Side-chain swaps in a minibinder against a DUF4440 domain-containing protein

The target is a DUF4440 domain-containing protein from Gammaproteobacteria.

Target sequence: MKKLFNILAVIGFIATGAASSAMADDTDATVVLNTVNATWNDTFNSGDSNALAALYAEDATLSPGNGTVLEGREAIASLFKSFVDSGVHNHTIETINAYHQQDQIVQIGKWQAQGTNEQQEIITFGGVLMTVIEKNADGQWITQSHIWNMGQ

Starting minibinder: MTYEEAIRRIDEIAEANPEEGPRFRELWEVEKRAIEELAKTQSESRVLQYIRLELIIAIHAGGASENQKEQLEELLEELRR

Co-folded model of the target and the binder:
């Protein structure tokens, strides 16, 4: 009885493990960005600005498109908290293009979000973003740099 | 509040003390031009929403003094009404 279980388990896990390992270090930037963007959007839209900043590297840089640079998670969290507190919601990212080498992805994307005025009218705004996303030693894709503009 | 009044209020904050926030004043002059161009084709509500977003950016990344940031925060609160 016990001898048969060992043979079948080994064969199954080896094949599954090899495929999973190959897919786990998968360099398909589209799959990575779908996950990274969904996590970012969900976290922002939940209003948890500290959790959002944790998606960035400790020394990450961010520019809101005004010619200045914010550095580090505290400044990033504080900025996004102000957007959330001002009623910005329904944030989305659509990837336009990606450039992938090894453990780095550079995304160009179209972002969009909504706000409301005192009359509860929906105002949609957006622009183009660029993010540099890097895989850390734990295998997690972390945002190292983020810049956007606002277009009409 | 109209977008013209919002612009005037930000001008007053930027210019009240020549020694305060010279970088904020420079950045605001650029953004004011962009807002004025936007206003030629967009609704008042859309221009005011743009101004609210620019105020947030100026408060956090715009070179304003602490006194200027306090005044910008008061204006941002007023624009929510």
């Amino acid at each position: 009885m016990k001898k048969l279980f060992n043979i079948l388990a080994v064969i199954g896990f080896i094949a599954t493990g090899a495929a999973s390992s190959a897919m786990a270090d998968d360099t398909d930037a589209t799959v990575v960005l779908n996950t990274v963007n969904a996590t970012w959007n969900d976290t922002f839209n939940s209003g948890d600005s500290n959790a959002l900043a944790a998606l960035y590297a400790e020394d990450a840089t961010l520019s809101p498109g005004n010619g200045t640079v914010l550095e580090g998670r505290e400044a990033i969290a504080s900025l996004f908290k102000s957007f959330v507190d001002s009623g910005v919601h329904n944030h989305t990212i659509e990837t336009i293009n990606a450039y992938h080498q090894q453990d780095q992805i550079v995304q160009i994307g179209k972002w969009q979000a909504q706000g409301t005025n005192e009359q509860q009218e929906i105002i949609t705004f957006g622009g183009v973003l660029m993010t540099v996303i890097e895989k850390n030693a734990d295998g997690q894709w972390i945002t190292q740099s983020h810049i956007w503009n606002m277009g009409q | 509040m109209t977008y013209e009044e919002a612009i005037r209020r930000i001008d007053e904050i930027a210019e009240a003390n020549p020694e305060e926030g010279p970088r904020f004043r420079e950045l605001w002059e650029v953004e004011k031009r962009a807002i004025e161009e936007l206003a030629k084709t967009q609704s008042e509500s859309r221009v005011l929403q743009y101004i609210r977003l620019e105020l947030i950016i100026a408060i956090h990344a715009g070179g304003a003094s602490e006194n200027q940031k306090e005044q910008l925060e008061e204006l941002l609160e007023e624009l929510r009404r």

All structures and outcomes here are computational predictions about the binding interface, not measurements.

1. The first design makes the swaps R46E+H60N+A61T in the starting binder, our initial baseline. R46 hydrogen-bonds to the target's T124 backbone, H60 bonds to target S78 and S82, and A61 rests on target P64 and L70. The swaps are expected to leave affinity about the same, so the baseline stays. E46 loses the backbone bond, N60 keeps both serine bonds, and T61 bonds to target N66. Asparagine's amide seems able to cover histidine's polar role, though gains and losses could be cancelling.

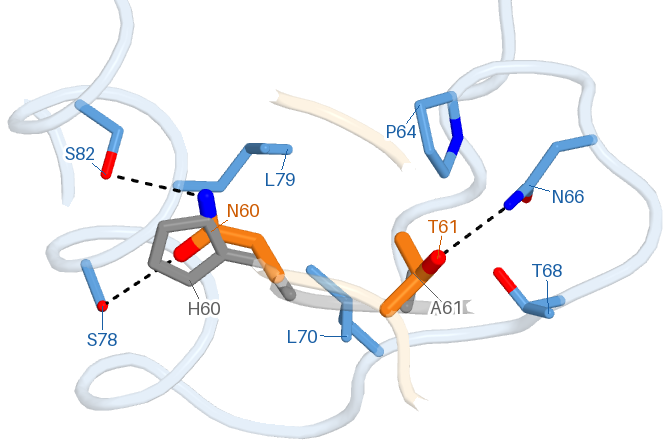
H60N+A61T beside target P64, N66, S78 and S82, with old side chains gray, new ones orange and target residues blue. Dashes in these pictures mark polar contacts in a single prediction; the text goes by what most predictions agree on, which may be fewer bonds.

2. R46Y+R52K+E54Q changes the binder's third helix. R46 bonds to the target's T124 backbone, while R52 only grazes target S86 and T116, and E54 target M150. The predicted verdict is beneficial, and this becomes the baseline. Y46 lies against target I123, K52 bonds to the target's S86 backbone, and Q54 stays peripheral. Binder S45 and R80 gain hydrogen bonds, while H60 loses one. An aromatic ring plausibly suits the greasy isoleucine, but no swap can take sole credit.

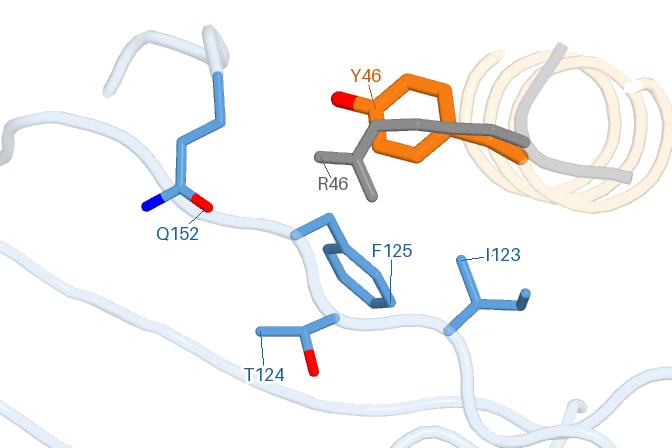
R46Y beside target I123, T124 and F125.

3. Next is Q49F+A61T. Q49 lies on target I123 and F125, and A61 on target P64 and L70. The model expects binding to rise, and both swaps carry forward. F49 extends its reach to target V88 and G115, while T61 nestles against target P64, T68 and L70 and bonds to N66. Fuller packing at either site could explain the gain.

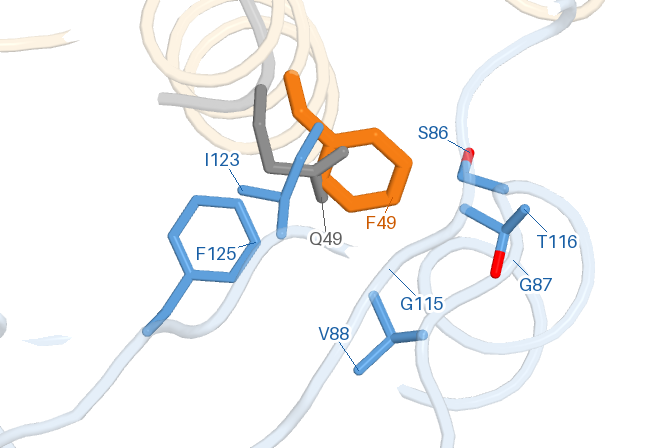
Q49F among target V88, G115, I123 and F125.

4. S45T+Y46K alters a serine bonded to target N117 and E121 and a tyrosine now covering target I123 and F125. The modeled complex suggests little change in binding, and the baseline stands. T45 keeps both bonds, presumably through its hydroxyl, and adds contact with target I123. K46 touches that same isoleucine but loses target F125.

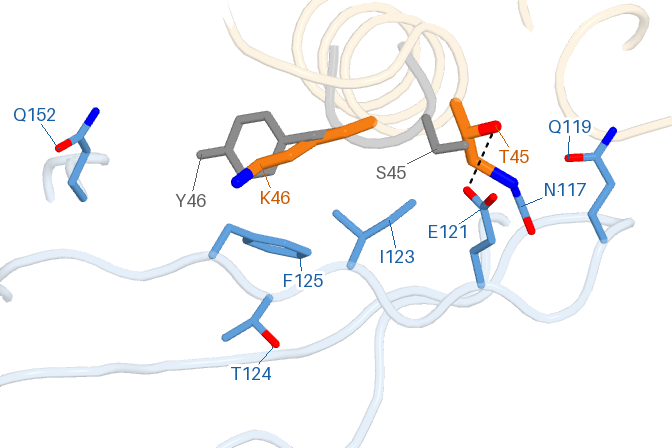
S45T+Y46K near target N117, E121, I123 and F125.

5. In R23H+K52L+I57W, the outgoing R23 brushes target G67 and T68, K52 bonds to the target's S86 backbone, and I57 meets target P64, N66 and F83. This variant is predicted to bind less avidly than the baseline. W57 reaches target L62, L79 and W148, but L52 loses the bond, H23 has no stable contact, and binder T61 leaves target P64. The bulky indole may win its contacts at its neighbors' expense.

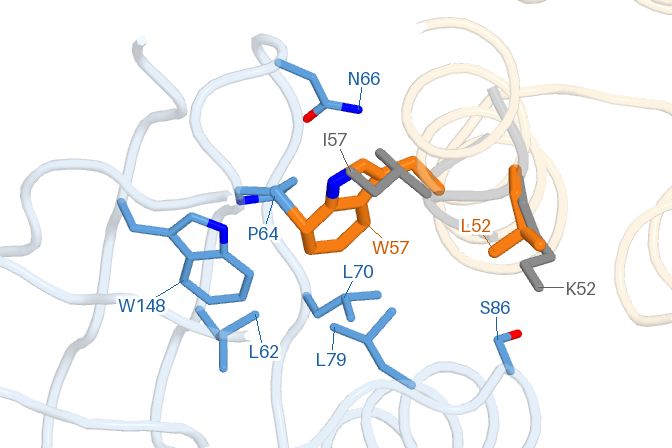
I57W+K52L near target L62, P64, L79, S86 and W148.

6. S45W+Y50F+H60I replaces the binder's hydrogen-bond partners for target N117, E121 and S78, along with a tyrosine resting on target M150. The swaps are expected to lower affinity sharply. F50 keeps its contact, but W45 and I60 pack without those bonds, and the binder shifts on the target. Losing polar anchors at both ends of the helix is a likely cause.

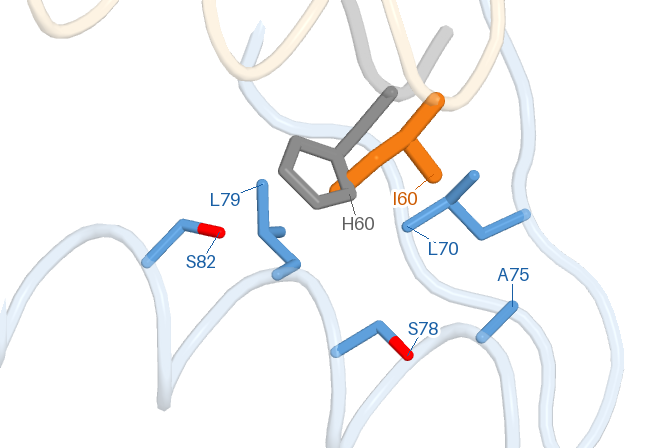
H60I beside target L70, S78, L79 and S82.

7. F49I+H60M+L76K changes the ring touching target V88, G115, I123 and F125, the histidine bonded to target S78, and a fourth-helix leucine skimming target S82 and S86. The computed verdict is strongly detrimental. I49 loses target V88, M60 makes no hydrogen bond, K76 has no lasting contact, and binder R80 loses its bonds to target S82. The missing bonds to the target's helix may matter most.

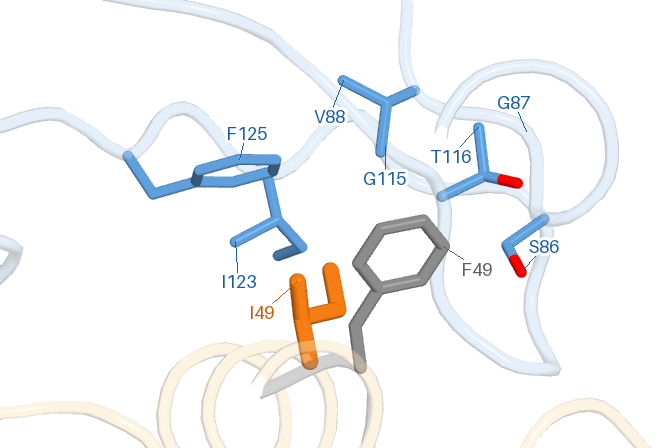
F49I among target V88, G115, I123 and F125.

8. Q54W+I56W puts two tryptophans in the third helix. Q54 hardly reaches target M150, whereas I56 sits against target S82 and F83. The model expects binding to fall steeply. It cannot place the binder reliably, so there are no new contacts to read. Crowding at binder position 56 is a reasonable guess.

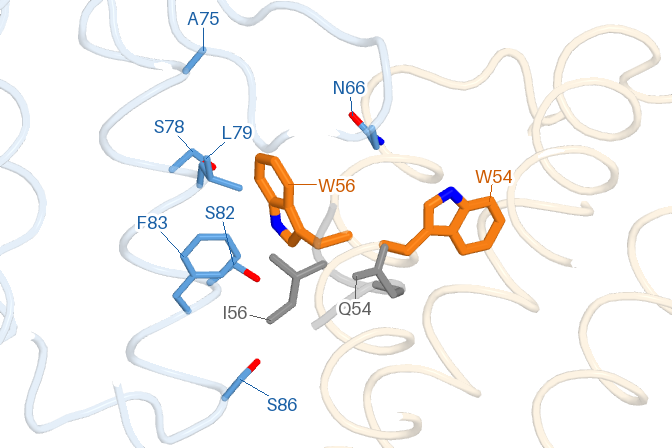
I56W+Q54W with target N66, L79, S82 and F83.

9. In F49S+I56V+R81Y, the outgoing F49 spans target V88, G115, I123 and F125, I56 meets target S82 and F83, and R81 grazes target E118. The modeled complex suggests looser binding than the baseline. S49 keeps only target I123 and F125, while V56 and Y81 retain their predecessors' partners. Binder R80 loses its bonds to target S82 as H60 gains one. Two smaller side chains may fill the interface less well.

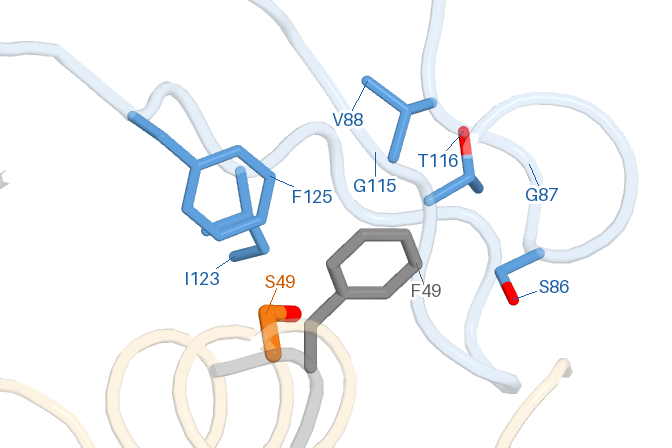
F49S among target V88, G115, I123 and F125.

10. H60V+T61Q alters adjacent binder residues: H60 bonds to target S78, and T61 to target N66. This variant is predicted to bind far less avidly than the baseline. No trustworthy arrangement of the complex emerges, so any explanation is tentative. Valine's side chain cannot hydrogen-bond, and glutamine may be too long for threonine's spot.

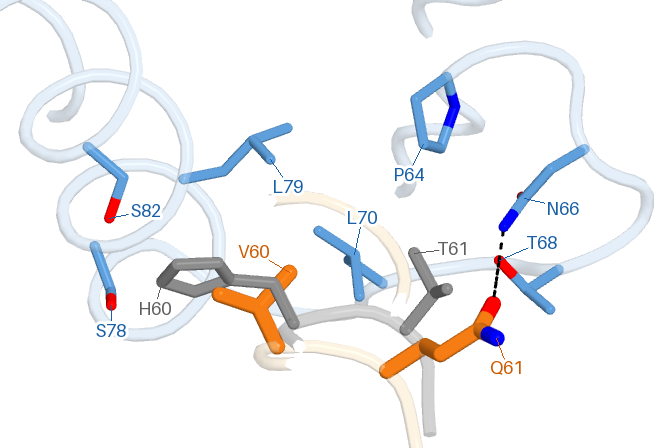
T61Q+H60V with target P64, N66, T68, S78 and S82.

11. T61H+R80Q replaces the threonine bonded to target N66 and a fourth-helix arginine bonded to target S82 and S86. The pair is expected to lower affinity greatly. H61 bonds to target T68 instead and adds contact with V69, while Q80 holds target S86 but loses S82 and D85. Glutamine lacks arginine's reach and its charge near that aspartate, although either swap could be responsible.

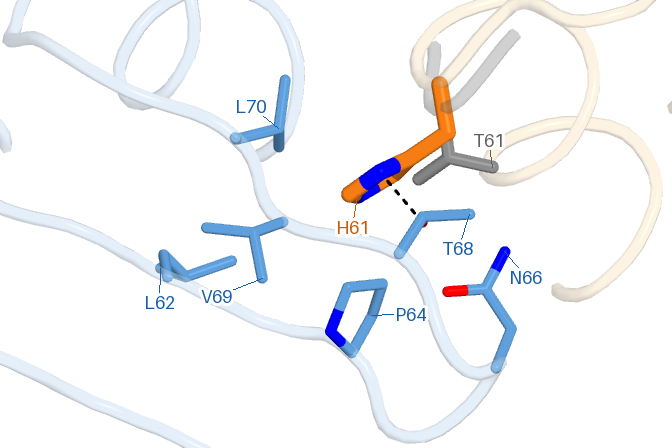
T61H beside target P64, N66, T68, V69 and L70.

12. R23E+L53M changes an arginine at the fringe of target G67 and T68 and a leucine seated on target F83, F125 and M150. The predicted verdict is inconsequential, and neither swap is kept. M53 holds all three partners and adds target V88, E23 stays marginal, and binder K52 loses its bond to target S86. This oily patch seems to accept either hydrophobic side chain.

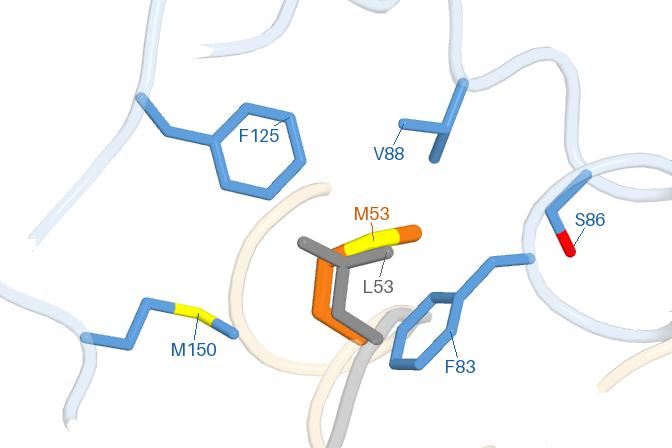
L53M among target F83, V88, F125 and M150.

13. In R33E+Q42S+Y50M, the outgoing R33 has no regular target partner, loop residue Q42 brushes target Q152, and Y50 leans on target M150. The model expects binding to hold, leaving the baseline in place. E33 and S42 make no persistent contact, and M50 moves to target F125, apparently trading one hydrophobic contact for another.

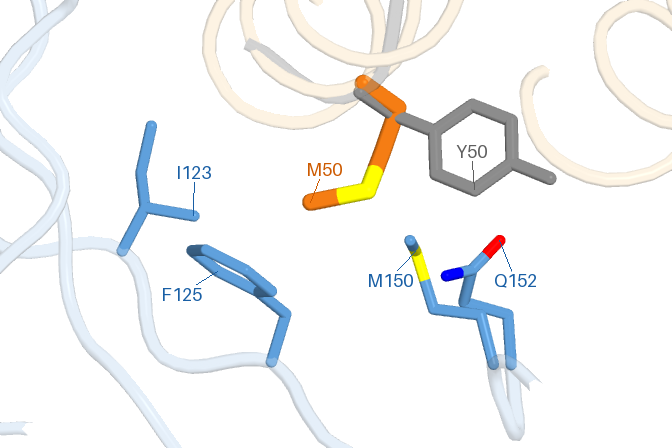
Y50M near target F125 and M150.

14. F49Q+L79Y restores the starting glutamine where F49 covers target V88, G115, I123 and F125, and replaces a binder leucine that skims target E118. The modeled complex suggests essentially unchanged binding, so the baseline stays. Q49 keeps target I123 and F125, Y79 finds no stable partner, and target S82 trades its bonds with binder R80 for one with H60. The ring's extra contacts appear dispensable.

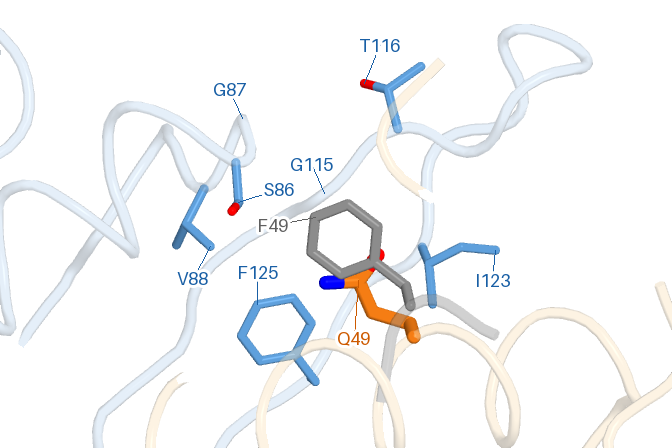
F49Q among target V88, G115, I123 and F125.

15. A34R+F49Q removes the same ring and replaces a second-helix alanine that has no consistent target contact. This variant is predicted to bind more avidly and becomes the baseline. R34 hydrogen-bonds to the target's M150 backbone, and Q49 again lies on target I123 and F125. Since F49Q brings no gain alongside L79Y, the long arginine is the likelier contributor, though it is never tested alone.

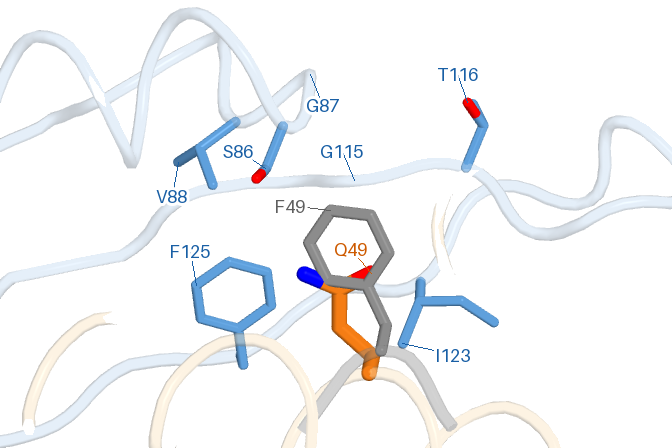
F49Q beside target V88, G115, I123 and F125.

16. In R23Y+Y46W+L53E, the outgoing R23 just reaches target G67, Y46 covers target I123 and F125, and L53 sits on target F83, F125 and M150. The swaps are expected to lower affinity severely. Y23 stays peripheral, W46 adds target G151 and a bond to the T124 backbone, and binder S45 loses its bond to target E121. E53 keeps leucine's neighbors, but burying a charge among them probably costs more than any new contact repays.

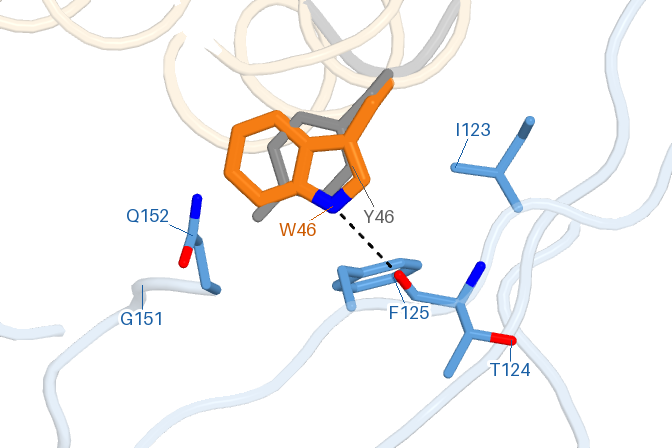
Y46W beside target I123, T124, F125 and G151.

17. Q42N+H60L shortens a loop residue grazing target Q152 and replaces the histidine, which in this baseline bonds to target S78 and S82. The computed verdict is heavily detrimental. The model finds no dependable placement for the binder. Leucine's inability to bond to the serines is the likelier cause, since design 13 tolerates a change at binder position 42.

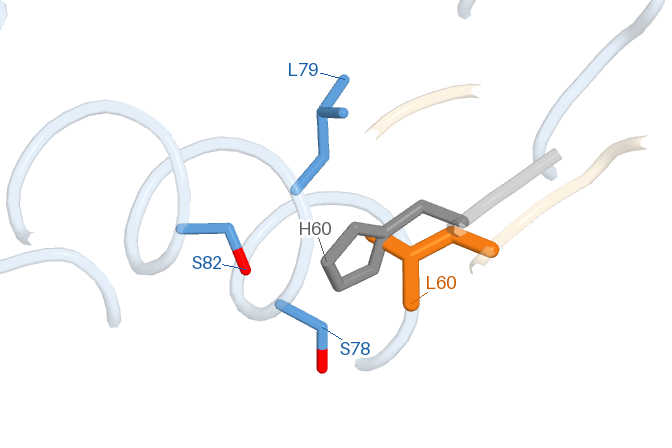
H60L with target S78, L79 and S82.

The best of the series is design 15, which carries A34R+R46Y+R52K+E54Q+A61T relative to the start. Its interface is modeled with confidence, and its predicted binding is far better than the starting binder's.

Final sequence: MTYEEAIRRIDEIAEANPEEGPRFRELWEVEKRRIEELAKTQSESYVLQYIKLQLIIAIHTGGASENQKEQLEELLEELRR

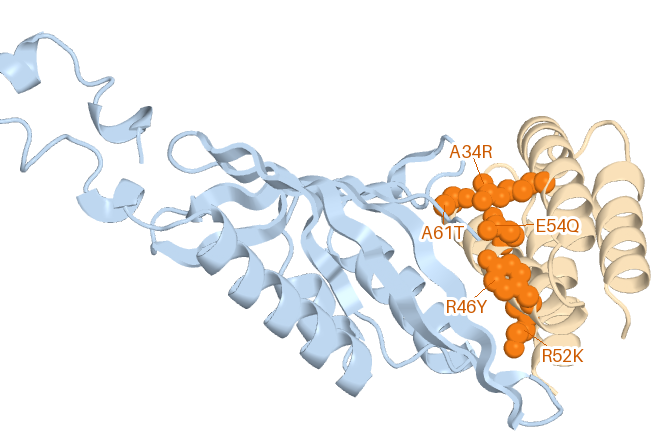
The whole final complex, with the target pale blue, the binder pale orange and side chains that differ from the start as orange spheres.

The predictions favor a binder whose third helix has a hydrophobic middle and polar anchors at its ends. In the middle, leucine or methionine at 53 suits target F83, F125 and M150, with binder I56 and I57 packing alongside. At one end, serine or threonine at 45 bonds to target N117 and E121, while Y46 and glutamine or phenylalanine at 49 cover target I123 and F125. At the other, histidine or asparagine at 60 bonds to target S78 and S82, and a compact threonine at 61 fits by target P64 and N66. From the flanking helices, binder R34 reaches the target's M150 backbone, and R80 its S82 and S86.

The predictions disfavor a nonpolar residue at binder position 60 most consistently, as all four designs with one fare far worse. They also argue against a charge at 53, tryptophan at 45, 56 or 57, serine or isoleucine at 49, larger residues at 61, and giving up R80. These warnings are less certain, because each rests on one or two designs that also carry other swaps.